# Tuning a nanobody against a CueP family protein

A tyrosine on a strand, flanked by loops and a nearby leucine, is the landmark of this site on a CueP family metal-binding protein from Shewanella. The binder is a nanobody, numbered sequentially along its chain rather than by an antibody scheme. Every structure and outcome here is computed, not measured.

Target: MLKIISLSLMLTLIISTHADANTTLTQAQEFQSLNHIEAVEQARKWYKNNQNIKVQITSKEISASFSDGSHSSVEIPYDTFFVSIAPWINTTHPCTNHVPTGCTGELINKDMHLVIKDAESGKTIKNEKINTGNDGFIDLWLPRNKTLNVSIHYGSNTEIYLEAKETISTHTGERTCITSMKFKTKNEVRADPNGMDHKAHQ

Starting nanobody: QVQLVESGGGLVQPGGSLRLSCAASRSVSSFQYVGWYRQAPGKERESVASHITGLSPYYADSVKGRFTISRDNAKNTVYLQMNSLKPEDTAVYYCTTVLDLSDPPSWGQGTQVTVSS

Folding the sequences together gives this model.
């Protein structure tokens, strides 16, 4: 959001006066005016809302339905792909197109480590700490037309942690919701009694 | 950090059984991870058995079929049932837990198990 200039005050106020003498923007009109990043952010604020707002995200667009029966959508640029991932231990649900207003992941507000690599080149796309948020999902904007290897680590200790791996596609028409990433134990977690003395072990 | 106190170790003959207990200072149902490690003299500490809530228990190959990890929520205790004990099971056994996998683990002080004639 931002292109705030010395004239920002006058530009924001004038935009709304010329055609709306006695009307205000509907929720559908306000949503349609957002870019794709802002639209997902707004949809996330409507998580489990009591206004009967539903948002669905496909590879091409972010679509919203409102309680008055109105609809609007925001297009996703041709070079970027939205995907949302809910890694899990015990339970999950089938999901093809992400519904940020209603989809709930098991692991809420958990810190994790995310690594994404291009499956063909091995180049690292992301390597960062992330949080699953209030809905248990990790929202990502990724390059389109790629096959990507996703790895998520859950646990702050190198000896006791969980790992989930998946290969995903960001080609047009592919799913925007990933619920196939089940955590597995690293079955062999051993403390090395000489680990502090084994500096060459890296 | 959670306080952990192991007990139930001792001297036992080969083929015998012991049950180790790990008393916790808070509810064991709240732990995402519970585990038992052991360390023999001159050896690295190794994982023996563990359980992450929602997954199958893990057992080291050397103890599969002989050892069983369990939790007793009413007693706030984690157990290691050790059957068919062998001299190679001789070690100090440590209990460890994690409330949330994002947290560092808590460790007990250990209990000695000795398997000999």

That tyrosine is the target's Tyr154, which the nanobody meets with Gln32 in CDR1 and with Asp100 and Leu101 in CDR3. Each trial mutates the reference, the best design so far.

## 1. Tyr58Arg/Pro105Lys

What do positive charges in CDR2 and CDR3 do? Predicted affinity is about unchanged. Lys105 trades proline's packing on the target's Asn157 for a salt bridge with Glu159, while Arg58 loses tyrosine's hydrogen bond to the target's Asn187 backbone. As the pose shifts, the nanobody's Tyr33 gains contacts, but two backbone hydrogen bonds to the target's Ser156 disappear. Gains and losses may cancel, and the reference stays.

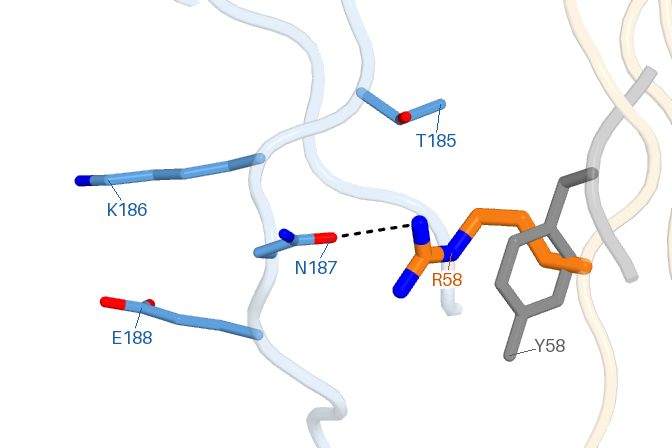
Tyr58Arg near the target's Asn187 and Glu188, with the old side chain gray, the new one orange and target residues blue. These views use one predicted model apiece and draw its polar contacts as dashes; the discussion ignores those that don't recur across predictions.

## 2. Ser102Lys

How does a long, charged side chain fare here in CDR3? The variant is expected to be a weaker binder. Ser102's backbone hydrogen-bonds to the target's Ser156, whereas the lysine variant cannot be placed reliably. The extra length may disturb this close approach.

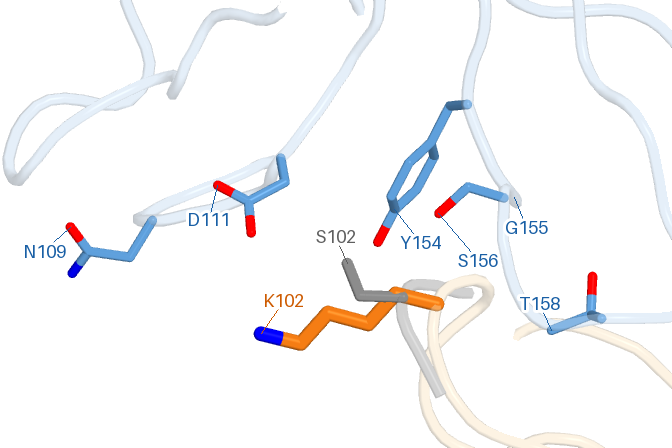
Ser102Lys beside the target's Asp111 and Ser156.

## 3. Leu101Ala/Ser102Lys

What if the same lysine has a smaller neighbor? Predicted affinity decreases. Leu101 packs against the target's Tyr154 and Leu162 and pairs backbones with Ser156. With alanine beside the lysine, the binding geometry remains uncertain, so trimming offers no rescue.

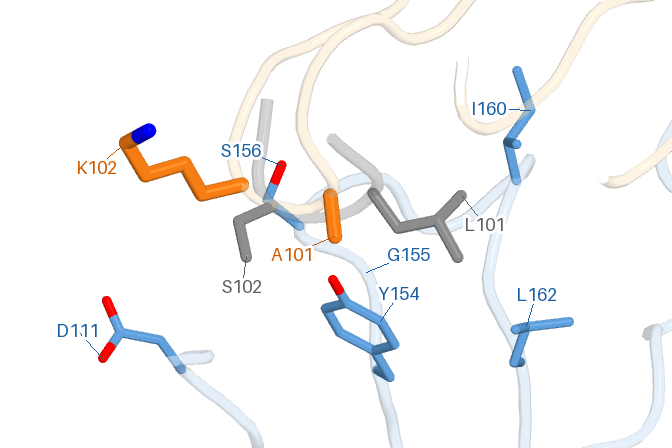
Leu101Ala/Ser102Lys laid onto the reference pose, near the target's Tyr154, Ser156 and Leu162.

## 4. Tyr58Asn/Pro105Gln

How do neutral amides suit positions 58 and 105? Predicted affinity increases greatly, and this design becomes the reference. The pose shifts, and Gln105 hydrogen-bonds to the target's Asn157, where proline only packed, and also rests against Ile160. Asn58 merely grazes the target's Asn187. Glutamine's contacts are a plausible explanation, but neither mutation is tested alone.

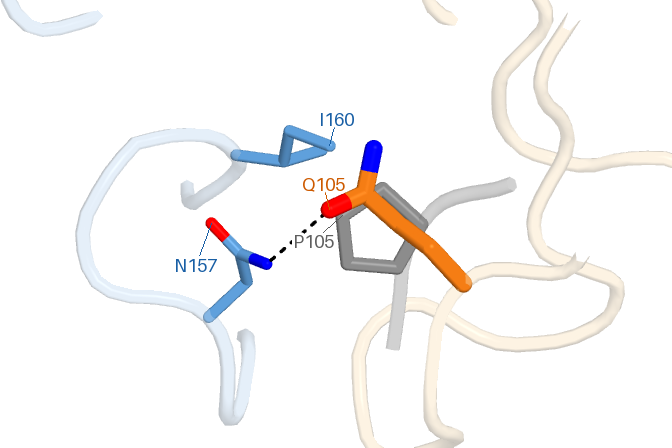
Pro105Gln beside the target's Asn157 and Ile160.

## 5. Leu101Ala

What does trimming this leucine do by itself? It is predicted to diminish binding sharply, with no dependable model of the complex. A methyl group probably cannot reach the target's Tyr154 and Leu162 as leucine does.

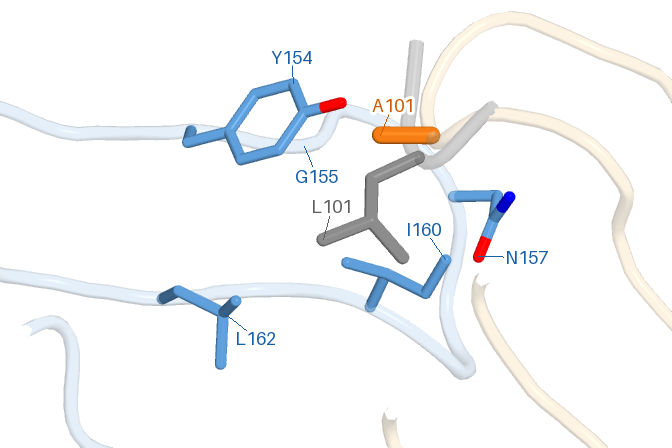
Leu101Ala near the target's Tyr154 and Leu162.

## 6. Ser102Tyr

Is an aromatic ring a good exchange for serine? The calculation strongly disfavors it. In the current reference, Ser102 hydrogen-bonds to the target's Asp111 backbone as well as to Ser156. Tyrosine packs against the target's Asp111, Met112, Gly155 and Ser156 but makes neither bond. Broader contact apparently cannot replace a close polar fit.

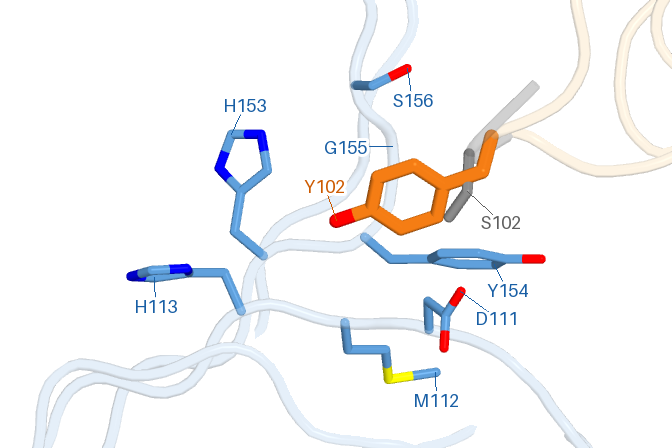
Ser102Tyr among the target's Asp111, Met112, Gly155 and Ser156.

## 7. Gln32Leu/Ser102Asn

What happens when CDR1 loses an amide and CDR3 gains one? The variant underperforms badly in silico, and its placement is unresolved. Leucine cannot reproduce Gln32's hydrogen bond to the target's Tyr154, and asparagine may be too large for serine's spot beside Asp111. Either could be responsible.

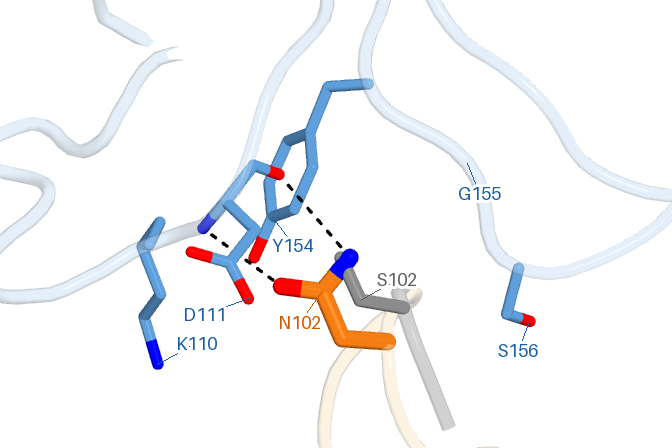
Ser102Asn near the target's Asp111 and Ser156.

## 8. Ile52Val/Leu55Ile

Do subtle hydrophobic swaps in CDR2 matter? Together they are predicted to diminish binding. Position 52 moves from the target's Leu162 to Ile160, while Ile55 keeps leucine's contacts with Ile89 and Leu162. The pose shifts, and the nanobody's Ser102 loses its bond to the target's Asp111, which may outweigh new packing between Asp100 and the target's Lys110.

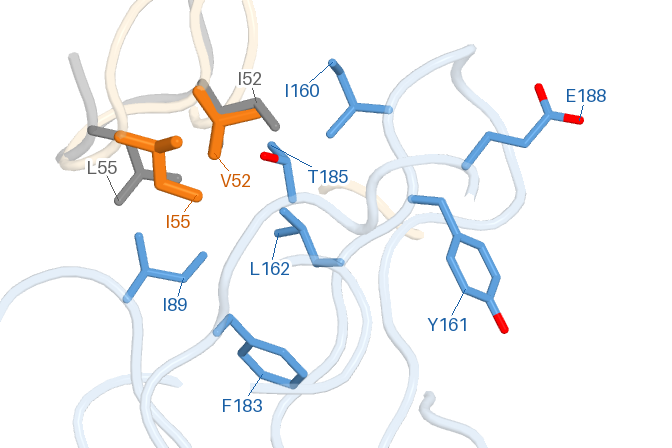
Ile52Val/Leu55Ile near the target's Ile89, Ile160 and Leu162.

## 9. Leu101Ile

Can an isomer stand in for leucine? Predicted affinity decreases steeply, and no trustworthy pose emerges. Isoleucine is equally large but branches closer to the backbone, suggesting that shape matters in the fit against the target's Tyr154 and Leu162.

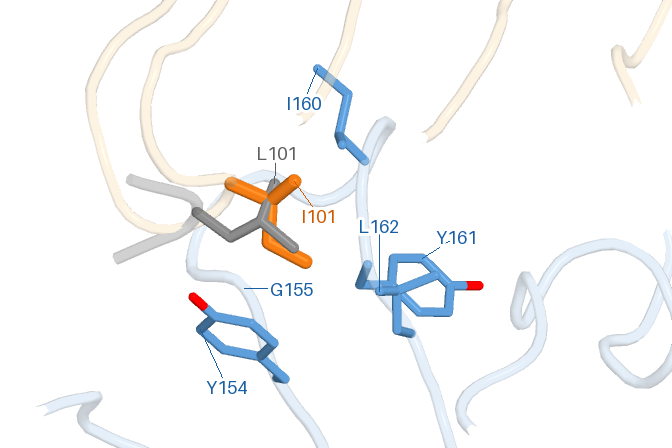
Leu101Ile beside the target's Tyr154 and Leu162.

## 10. Asn58Arg

What does a longer reach from CDR2 bring? The variant is expected to be a weaker binder. Asn58 only brushes the target's Asn187, whereas arginine packs on Thr185 in a shifted pose without forming a salt bridge. The contacts do not clearly explain the loss.

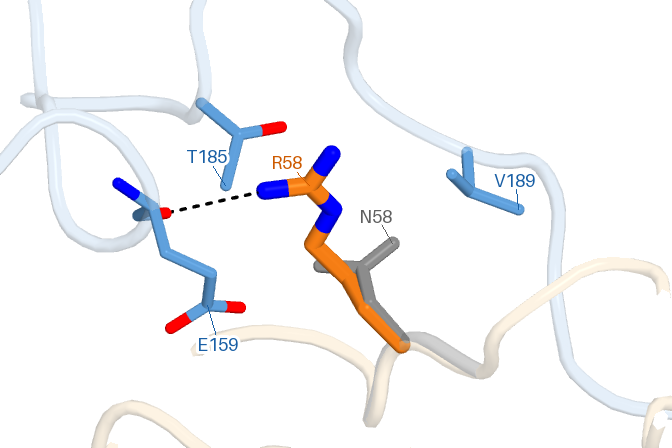
Asn58Arg, with the old binder laid onto the new pose, near the target's Glu159, Thr185 and Val189.

## 11. Gly54Val/Asp100Asn

What follows from enlarging a CDR2 glycine and neutralizing a CDR3 charge? The pair is heavily disfavored by the calculation, which finds no convincing docked arrangement. Asparagine cannot keep Asp100's salt bridge with the target's Lys110. Valine may also strain the loop where Gly54 skims the target's Ile89 and Asn90, so the cause stays open.

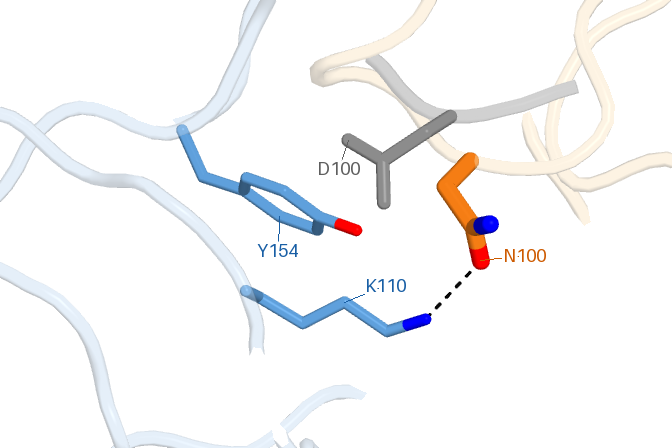
Asp100Asn beside the target's Lys110 and Tyr154.

## 12. Tyr33Phe/Gly54Arg

How about removing a CDR1 hydroxyl while putting arginine at 54? Predicted affinity drops markedly. Phe33 packs on the target's Ile160 just as tyrosine does, and Arg54 now lies against Asn90. These contacts reveal no obvious cause, though the loop may need glycine's flexibility.

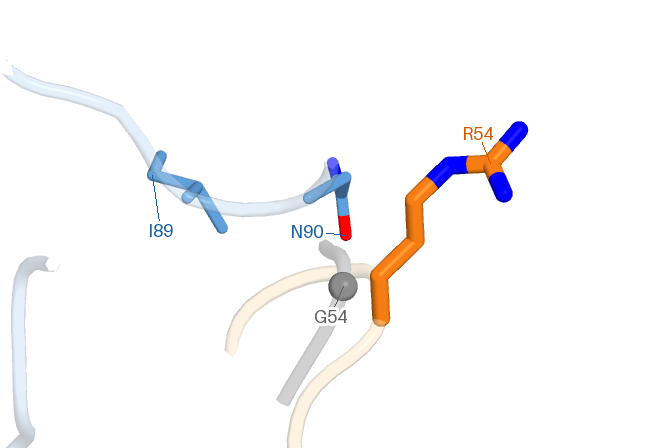
Gly54Arg near the target's Ile89 and Asn90.

## 13. Gln32Ala/Leu101Val

What if two partners of the target's Tyr154 shrink together? The variant is expected to be a much weaker binder, and its orientation is uncertain. Alanine lacks Gln32's hydrogen-bonding amide, and valine is shorter than Leu101. Their shares of the loss cannot be separated.

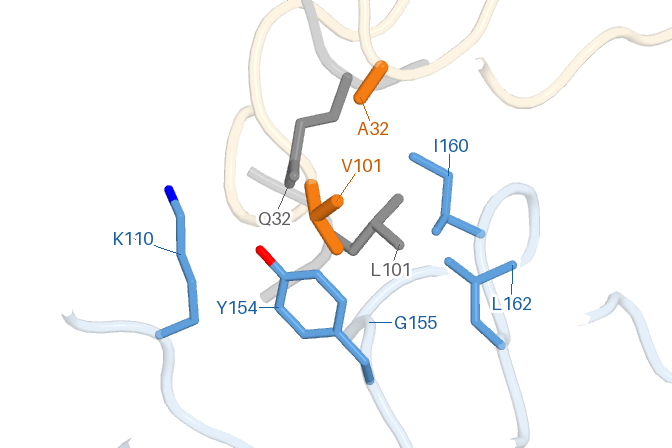
Gln32Ala/Leu101Val around the target's Tyr154 and Leu162.

## 14. Asp100Glu

Does length matter when the charge is kept? Glutamate underperforms in silico. It retains the salt bridge with the target's Lys110 but loses aspartate's hydrogen bond and packing with Tyr154. In the shifted pose, the nanobody's Gln32 also leaves that tyrosine and Leu101 loses its backbone bond to the target's Ser156, although Tyr33 gains contacts. One extra methylene seems to displace the whole cluster.

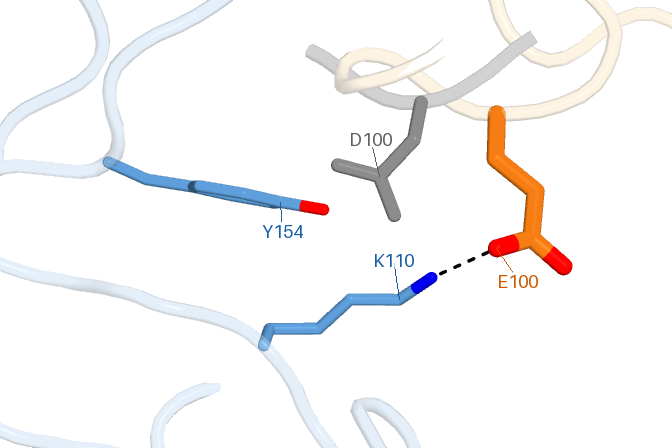
Asp100Glu beside the target's Lys110 and Tyr154.

## 15. Leu55Phe

How does an aromatic ring suit this CDR2 position? It is predicted to boost binding, and the variant becomes the reference. Phe55 keeps leucine's contacts with the target's Ile89 and Leu162 and adds Phe183, Lys184, Thr185 and Glu188. The nanobody's Ile52 also gains packing on the target's Ile160. The ring probably covers a partly hydrophobic surface that leucine leaves exposed.

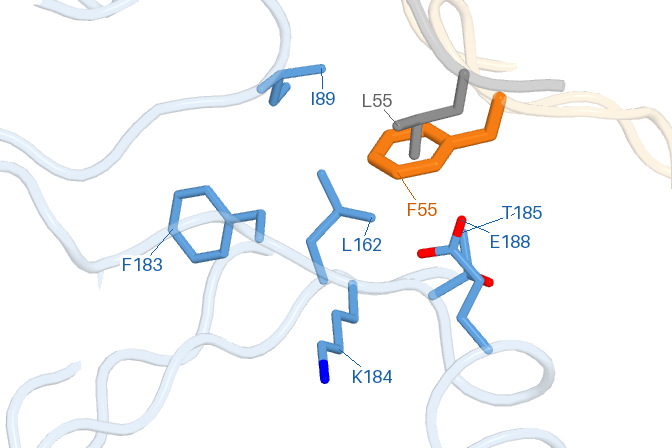
Leu55Phe among the target's Ile89, Leu162, Phe183, Lys184, Thr185 and Glu188.

## 16. Leu101Trp

What does a large ring do at 101? Predicted affinity decreases dramatically, with no credible pose. Tryptophan may overfill leucine's place against the target's Tyr154 and Leu162. Smaller, differently branched and larger replacements have now all been disfavored.

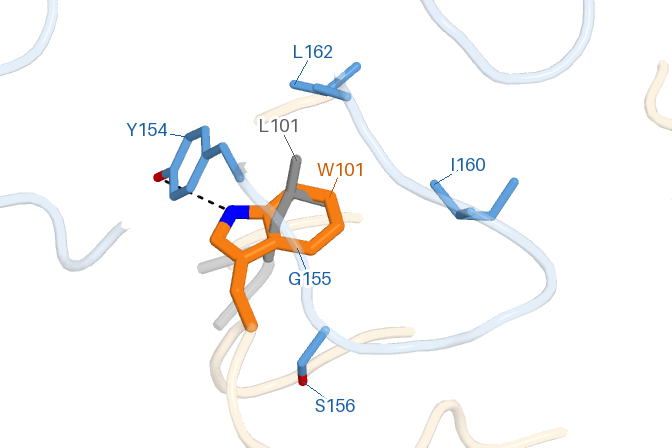
Leu101Trp near the target's Tyr154, Ser156 and Leu162.

## What this target wants

The best design carries Leu55Phe/Tyr58Asn/Pro105Gln. It is expected to be a much stronger binder than the start, though its modelled interface is only moderately confident.

Final nanobody: QVQLVESGGGLVQPGGSLRLSCAASRSVSSFQYVGWYRQAPGKERESVASHITGFSPNYADSVKGRFTISRDNAKNTVYLQMNSLKPEDTAVYYCTTVLDLSDPQSWGQGTQVTVSS

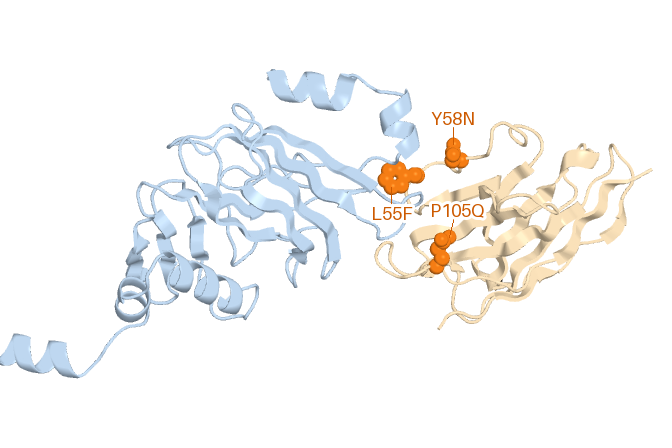
The final complex, with the target pale blue, the binder pale orange and side chains that differ from the start as orange spheres.

The predictions favor a precise CDR3 fit around the target's Tyr154: a short acid at 100 that also reaches Lys110, leucine at 101 against Leu162, and a small serine at 102 bonding to Asp111 and Ser156. The nanobody's Gln32 adds a hydrogen bond to the same tyrosine.

Around that core, they favor hydrophobic cover, with the nanobody's Tyr33 and Ile52 on the target's Ile160 and an aromatic ring at 55 spanning Ile89, Leu162 and Phe183. Neutral amides at 58 and 105 are favored as a pair, hydrogen-bonding in the final model to the target's Asn187 and Asn157, respectively.

The calculations argue against reshaping Leu101, enlarging Ser102, lengthening Asp100 or putting arginine in place of Asn58. Keeping Gln32 and Gly54 also looks prudent, though both are changed only alongside other mutations.